User: I want to learn what makes a binder better against this target, a Transposase IS110-like N-terminal domain-containing protein from Oscillospiraceae.
The target sequence is: MNPLYVGIDISSSSNVVYFMKPDGTKHSCFPVSNSLDGARLLSNRIVSAITSESLTDLIIGLEATSVYGDSLVCFLREDGNLAPYNKKIHSIPTRLKSSWMLT
The binder is an 81-residue minibinder, and its starting sequence is: MELRIKFDKDNGYPDLLKELISKSKAILIVLALYAKDKGITIKFKDNEEDPSLSIYMPVESEEEGERRRKEIIELIKKILE

Structure prediction before any mutation:
């Protein structure tokens, strides 16, 4: 397994995306808008990063706390642009928070 | 045997925790994804008064534990760059 790790902070007016390489180092960090254009930009950036780093897998995490968050999860799950990659999406806000905040 | 690293205001509350909190949650999310993929348990408490980050991982010896501790600290530093 050779994944790109993608973290997405969907909060207020600032939506931040962080790409991490399989060795745990930063690839890039950039904002995306709360829109279809933002989702398409994210998809294109994912393909570009996976291609440039010769990766095979995609692991995405986000805290879906809004209508946009739910829409983004739906977009990413159905996106044909990402279909070639073995992807996993962790998008449930309660599960993600519980997984990282419990002792 | 289990390696345990905790960052909070009372016990190992370093500039690293403050810097992690000051960054976007996206960084915490990717750290959690990476850790989960490597079999490392991370617990993050985002309490305004008492934030903490706990990291747990099985190790076979104290020597492995010390090596892994250094690796995790360096990983966190690189994520923040």
How does it sit?

Advisor: Mostly through its second helix. On the binder, V30 and Y34 reach the target's Y5, Y18 and M20 between them, while I29 and L33 meet around G61. A26 lies against V16, and I27 against Y18. Polar contacts frame this greasy centre: K25 forms a salt bridge with the target's E63, S24 hydrogen-bonds to D9, and D37 to Y5. The binder's F44 pairs backbone to backbone with W100, and I79 on helix 3 contacts M20 and hydrogen-bonds to Y18 through its own backbone. All of this, and every verdict on binding that follows, comes from computed models, not from laboratory measurement.

User: Take that starting design as the parent. Would Y34I strengthen how the binder grips the target?

Advisor: No, the prediction is a weaker grip. In the parent, Y34 on helix 2 touches the target's Y5 and M20 and also its loop at D23 and G24. I34 keeps Y5 and M20 but loses the loop. A likely reason is size: isoleucine is smaller than tyrosine and has no aromatic ring. The parent keeps Y34.

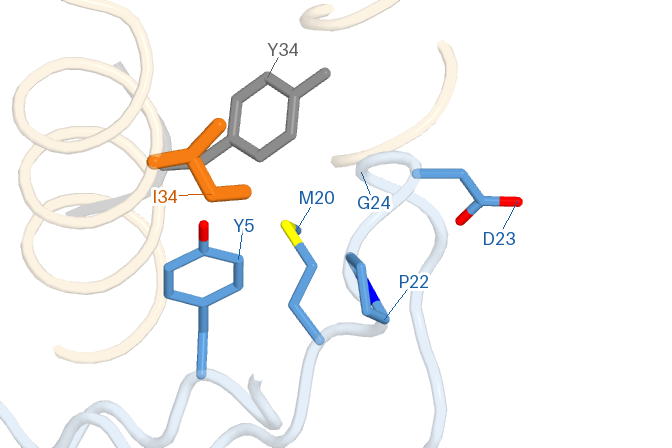
Close-up of Y34I, with the old side chain in gray, the new one in orange and the target's Y5, M20, P22, D23 and G24 in blue. In every panel, a dashed line is a polar contact in that particular model; the text goes by what most predictions agree on, which may be fewer bonds.

User: Could I27Q, combined with D37F, weaken the interaction with the target?

Advisor: Yes, it likely weakens it. Both residues are on helix 2. Q27 still touches the target's Y18 and adds a hydrogen bond to it. F37 gives up D37's hydrogen bond to Y5, though it gains contacts with M1, I59 and H90. Elsewhere, the hydrogen bonds from S24 and K25 to D9 disappear. Perhaps the new greasy contacts don't repay the lost polar ones, but the pair can't be separated. The parent is unchanged.

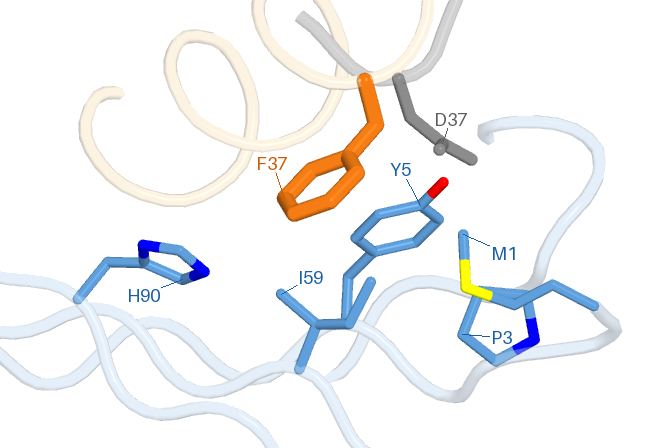
Close-up of D37F, with the target's M1, P3, Y5, I59 and H90.

User: Next, V30Y. Is it likely to strengthen binding?

Advisor: No, it probably weakens it, and by a large margin. V30 sits mid-helix against the target's V6, Y18 and M20. With tyrosine there, the model no longer places the residue reliably, so no new contacts can be trusted. The plain inference is bulk: tyrosine is much larger than valine, and this spot may not have room for it. V30 stays in the parent.

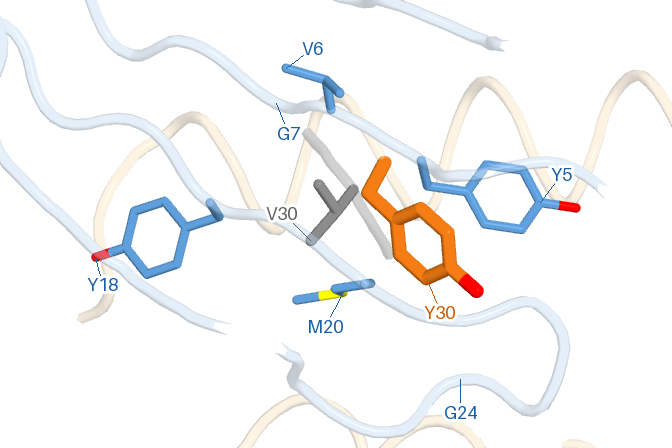
Close-up of V30Y, with the target's Y5, V6, G7, Y18, M20 and G24.

User: How is the thermodynamic favourability of binding affected by A32Y plus F44L?

Advisor: It is predicted to be essentially unaffected. On helix 2, Y32 keeps A32's contact with the target's W100 and adds I92 and L102. On strand 2, L44 loses F44's backbone pairing with W100 and touches L96 instead. Hydrogen bonds from S24 to D9 and from I79 to Y18 also go. Gains and losses may simply offset each other. With no improvement, the edits aren't carried forward.

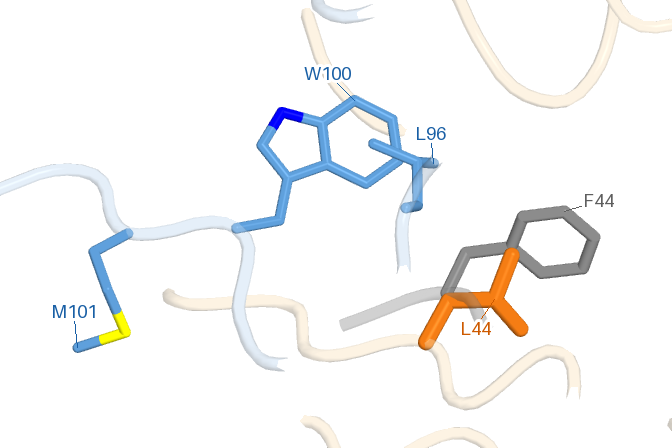
Close-up of F44L, with the target's L96, W100 and M101.

User: Does A26G, made with K36L, make the binder–target association less stable?

Advisor: Yes, the association is expected to become less stable. A26, near the start of helix 2, rests against the target's V16; G26 has only marginal contact with G7, D9 and Y18. L36 does better on paper, meeting H90 and L102 where K36 hardly made contact. S24 also loses its hydrogen bond to D9. Glycine has no side chain to fill the space, which may contribute, but K36L could share the blame. The parent stands.

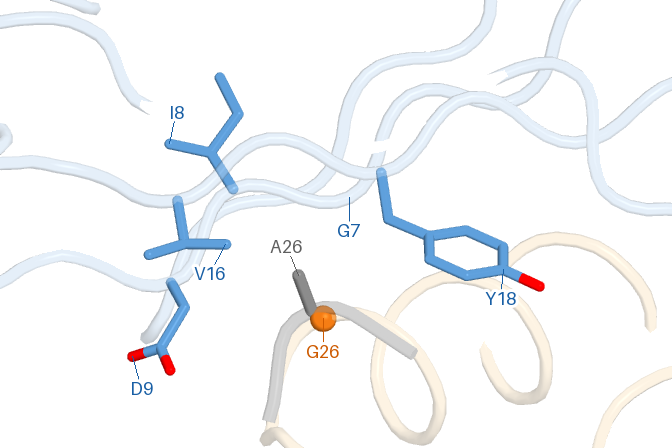
Close-up of A26G, with the target's G7, I8, D9, V16 and Y18.

User: Evaluate V30N with Y34R: better binder, worse binder, or equivalent?

Advisor: Worse binder, by prediction. N30's side chain hydrogen-bonds to the target's backbone at G7 and Y18, but the residue loses V30's packing against V6 and Y18. R34 retains all of Y34's contacts and adds side-chain hydrogen bonds to the backbone of P22 and D23. Meanwhile, I79 loses its contacts with Y18 and M20, and A26 its contact with V16. One reading is that a polar side chain suits the greasy spot at 30 poorly, though the edits came together. Neither is kept.

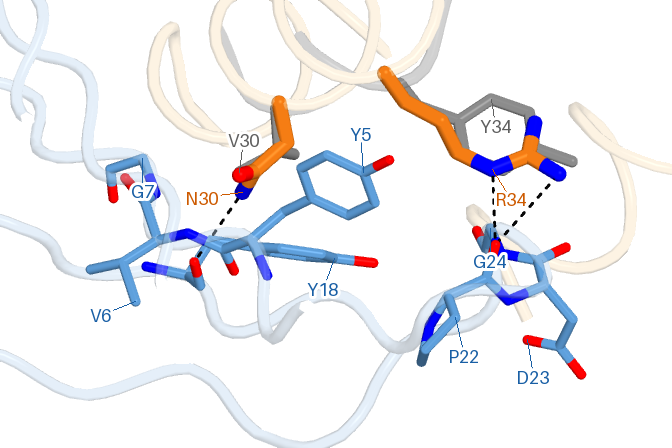
Close-up of Y34R and V30N, with the target's Y5, V6, G7, Y18, P22, D23 and G24.

User: Would Y34L and K43I together strengthen how the binder grips the target?

Advisor: No, the grip is predicted to weaken. L34 touches the target's Y5 and M20 but, like isoleucine earlier, not D23 or G24. On strand 2, K43 had only slight contact with W100 and M101, and I43 now meets S99. Losing tyrosine's larger aromatic side chain is again a plausible cause, though K43I may matter too. The parent is still the starting design.

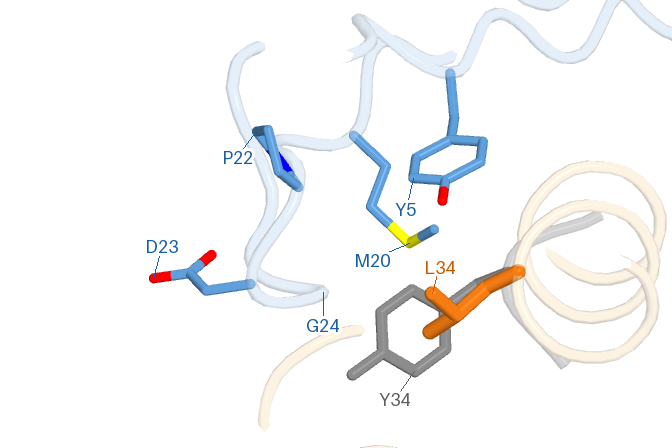
Close-up of Y34L, with the target's Y5, M20, P22, D23 and G24.

User: Could L33A with D46W weaken the interaction with the target?

Advisor: Unlikely; it should strengthen it. L33 on helix 2 contacts the target's I59, I60, G61 and H90, and A33 leaves only faint contact there. On strand 2, D46 has no lasting contact, while W46 lies against W100. The binder also shifts its pose: I29 now reaches D9, and V30 reaches Y5 and G7, while D37 loses its hydrogen bond to Y5. An aromatic partner for W100 may help, but the models don't separate the two edits. Both enter the parent.

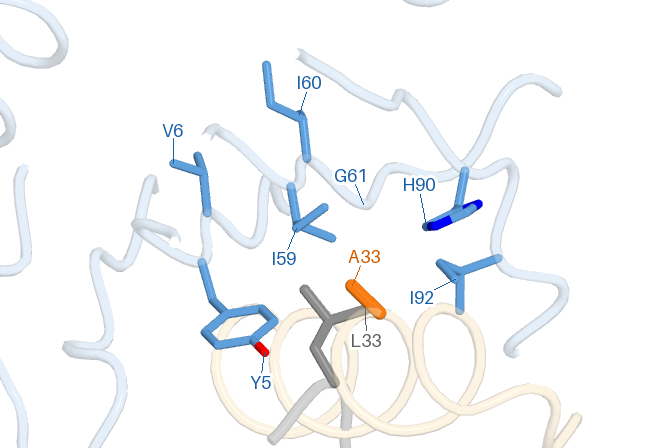
Close-up of L33A, with the target's Y5, V6, I59, I60, G61, H90 and I92.

User: On that new parent, is A26D with L28K likely to strengthen binding?

Advisor: No, it probably weakens it severely. A26 touches the target's V16, and L28 sits loosely near L96 and M101. After the edits, neither D26 nor K28 is placed reliably, so there are no dependable contacts to compare. Putting a charge beside a greasy residue such as V16 is a plausible problem, but which edit does more harm is unknown. Both are dropped.

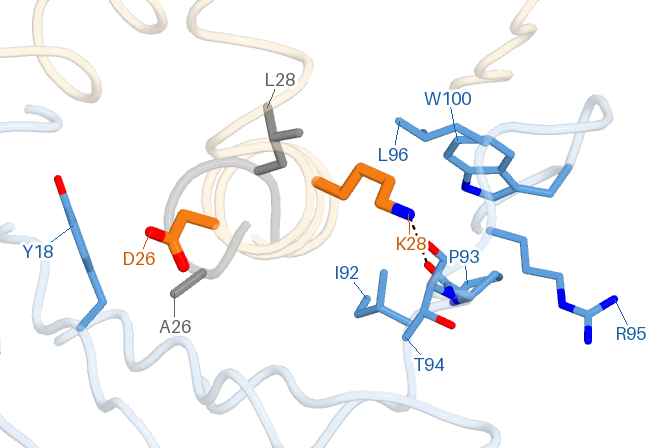
Close-up of A26D and L28K, with the target's Y18, I92, P93, T94, R95, L96 and W100.

User: How is the thermodynamic favourability of binding affected by I79L?

Advisor: It is predicted to go up. Position 79 is on helix 3, and L79 makes the same contacts as I79: side-chain packing with the target's Y18 and M20, and a hydrogen bond from its own backbone to Y18. Elsewhere, K25 regains its backbone hydrogen bond to D9, and D37 touches Y5. The direct contacts don't explain the gain; leucine's different shape may simply fit better. L79 joins the parent.

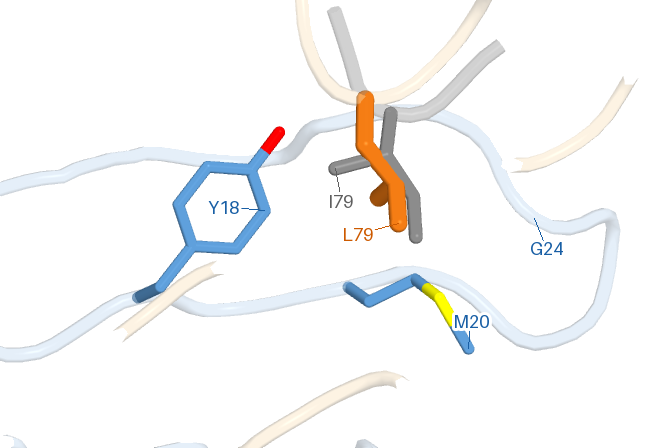
Close-up of I79L, with the target's Y18, M20 and G24.

User: Does K36I make the binder–target association less stable?

Advisor: Yes, it should become far less stable. Both K36 and I36, on helix 2, touch the target's H90, so the local contact hardly changes. The pose does, however: D37 loses a salt bridge with K88, and S24 and K25 lose their hydrogen bonds to D9. The new contact between K78 and T25 doesn't make up for that in the prediction. Swapping a charged side chain for a greasy one may disturb the arrangement, but the contacts don't show how. K36 stays.

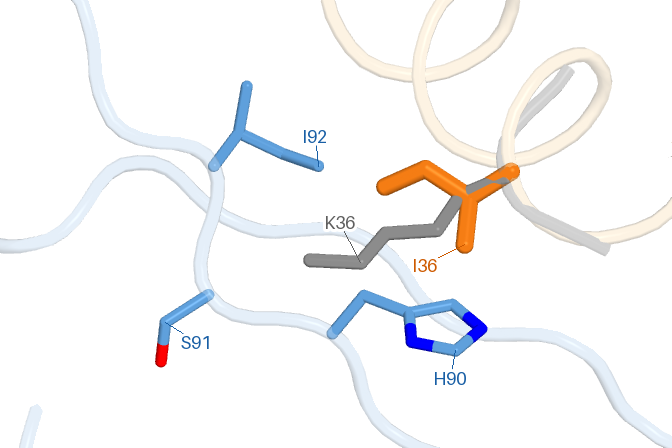
Close-up of K36I, with the target's H90, S91 and I92.

User: Evaluate S24F with E48D: better binder, worse binder, or equivalent?

Advisor: A much worse binder, by prediction. S24, in the loop before helix 2, hydrogen-bonds to the target's D9 and touches V16; F24 keeps only V16. E48, in another loop, forms a salt bridge with K97, and D48 has no steady contact. Aspartate carries the same charge on a shorter side chain, so it may not reach K97. New contacts from K43, K45 and Y56 to W100 don't rescue the design. The edits can't be judged separately, and the parent keeps S24 and E48.

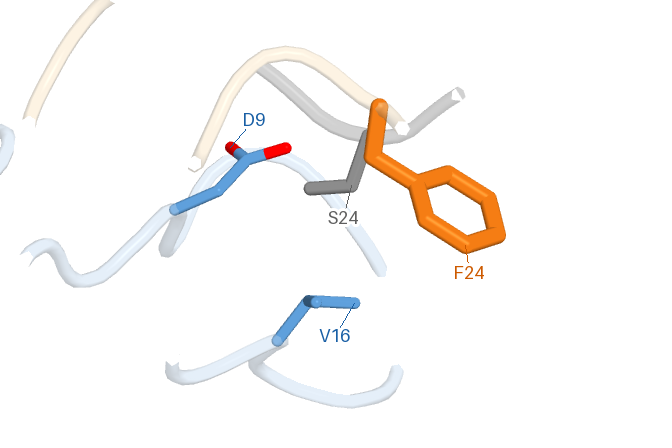
Close-up of S24F, with the target's D9 and V16.

User: Would A26V plus K43R strengthen how the binder grips the target?

Advisor: Yes, it is predicted to strengthen binding. A26 touches only the target's V16, whereas V26 meets G7, I8, D9, V16, V17 and Y18. Position 43 has no steady contact before or after. That points towards valine's extra greasy surface as the likely source of the gain, though K43R was never tried alone. K25 loses its backbone hydrogen bond to D9, evidently a tolerable loss here. Both edits enter the parent.

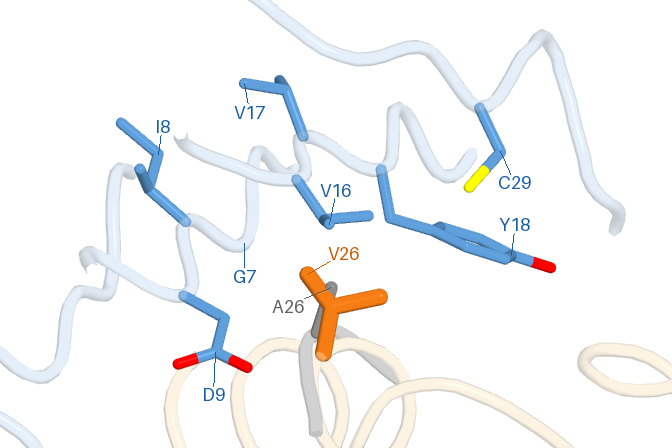
Close-up of A26V, with the target's G7, I8, D9, V16, V17, Y18 and C29.

User: Could A32G weaken the interaction with the target?

Advisor: Unlikely; it should stay similar. In this parent, A32 touches the target's I92, and G32 keeps just a trace of that. I29 loses contact with E63, V30 with V6, and F44 with L96, yet the predicted binding hardly moves. Alanine is already small, so little side chain is lost at 32 itself. A32 remains in the parent.

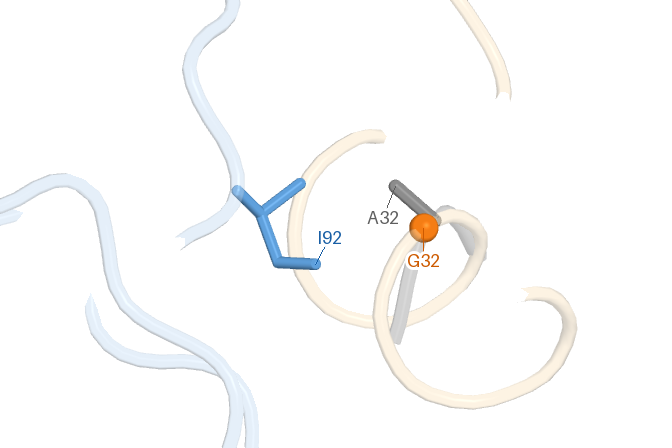
Close-up of A32G, with the target's I92.

User: Is L20F likely to strengthen binding?

Advisor: No, it probably weakens it a great deal. L20 is on helix 1 and has only a slight brush with the target's W100; F20 has no steady contact. Its neighbour I21 also loses W100, I29 loses E63, and F44 loses T94, while D37 gains a hydrogen bond to Y5. The larger ring may disturb the binder's own packing, but these contacts can't confirm that or account for so large a drop. L20 stays.

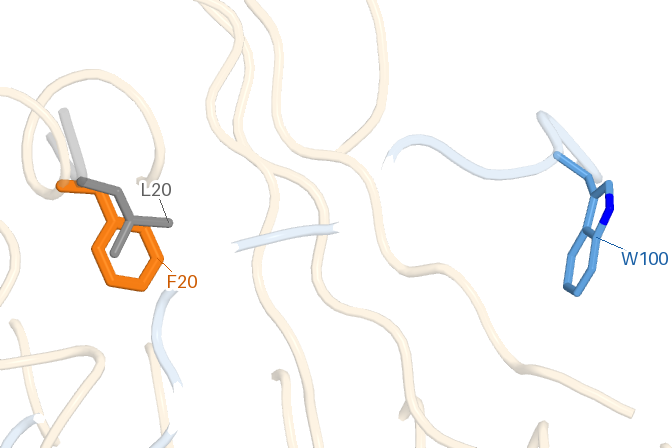
Close-up of L20F, with the target's W100.

User: How is the thermodynamic favourability of binding affected by K36L with D37Q?

Advisor: It is predicted to go down sharply. L36 keeps K36's contact with the target's H90 and adds L102. Q37 touches M1, Y5 and I59 but loses D37's salt bridge with K88. Glutamine is uncharged, so losing that charge pairing is a reasonable suspect, with K36L possibly contributing. The parent is unchanged.

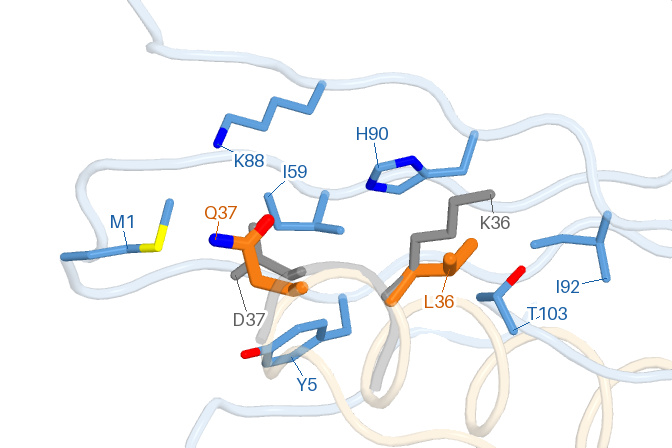
Close-up of D37Q and K36L, with the target's M1, Y5, I59, K88, H90, I92 and T103.

User: So which design comes out best overall?

Advisor: The parent carrying L33A, D46W, I79L, A26V and K43R, which is predicted to bind far better than the starting design.
Its sequence is: MELRIKFDKDNGYPDLLKELISKSKVILIVLAAYAKDKGITIRFKWNEEDPSLSIYMPVESEEEGERRRKEIIELIKKLLE

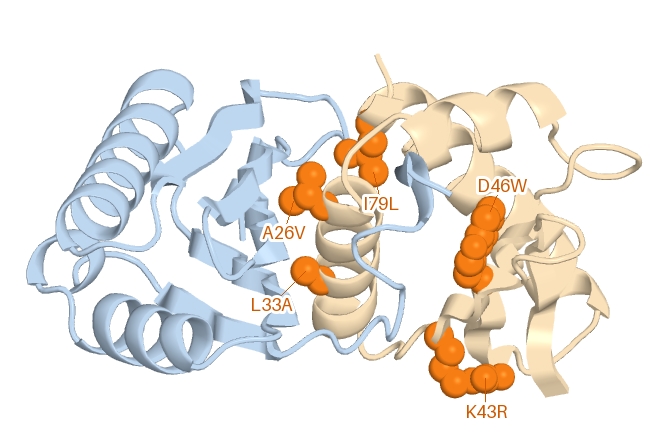
The whole complex, with the target in pale blue, the binder in pale orange and the side chains that differ from the starting design as orange spheres.

User: What does this target want from a binder, then?

Advisor: The predictions favor a helix with a modest, greasy face against the target's strands. V26 covers G7 to D9 and V16 to Y18, where glycine and aspartate fared worse in combined edits. V30 suits its neighbours: tyrosine looks too large, and asparagine did poorly alongside another edit. I29 adds more greasy contact, and L79 works well against Y18 and M20.

Keep tyrosine at 34. Isoleucine did worse alone, as did leucine and arginine in combinations. Contact with G24 can't be the whole reason, because the best design lacks it at that position.

Around the greasy centre, charges should match: K25 with the target's E63, D37 with K88, and E48 with K97. Keep K36 as well, since isoleucine alone was costly, even though its contacts don't say why. Near W100, an aromatic such as W46 looks promising, though it arrived with L33A. Position 32 seems tolerant.

Avoid bulk at 30, charge at 26 and greasy replacements at 36. Leave L20 alone too: a residue with little target contact can still matter.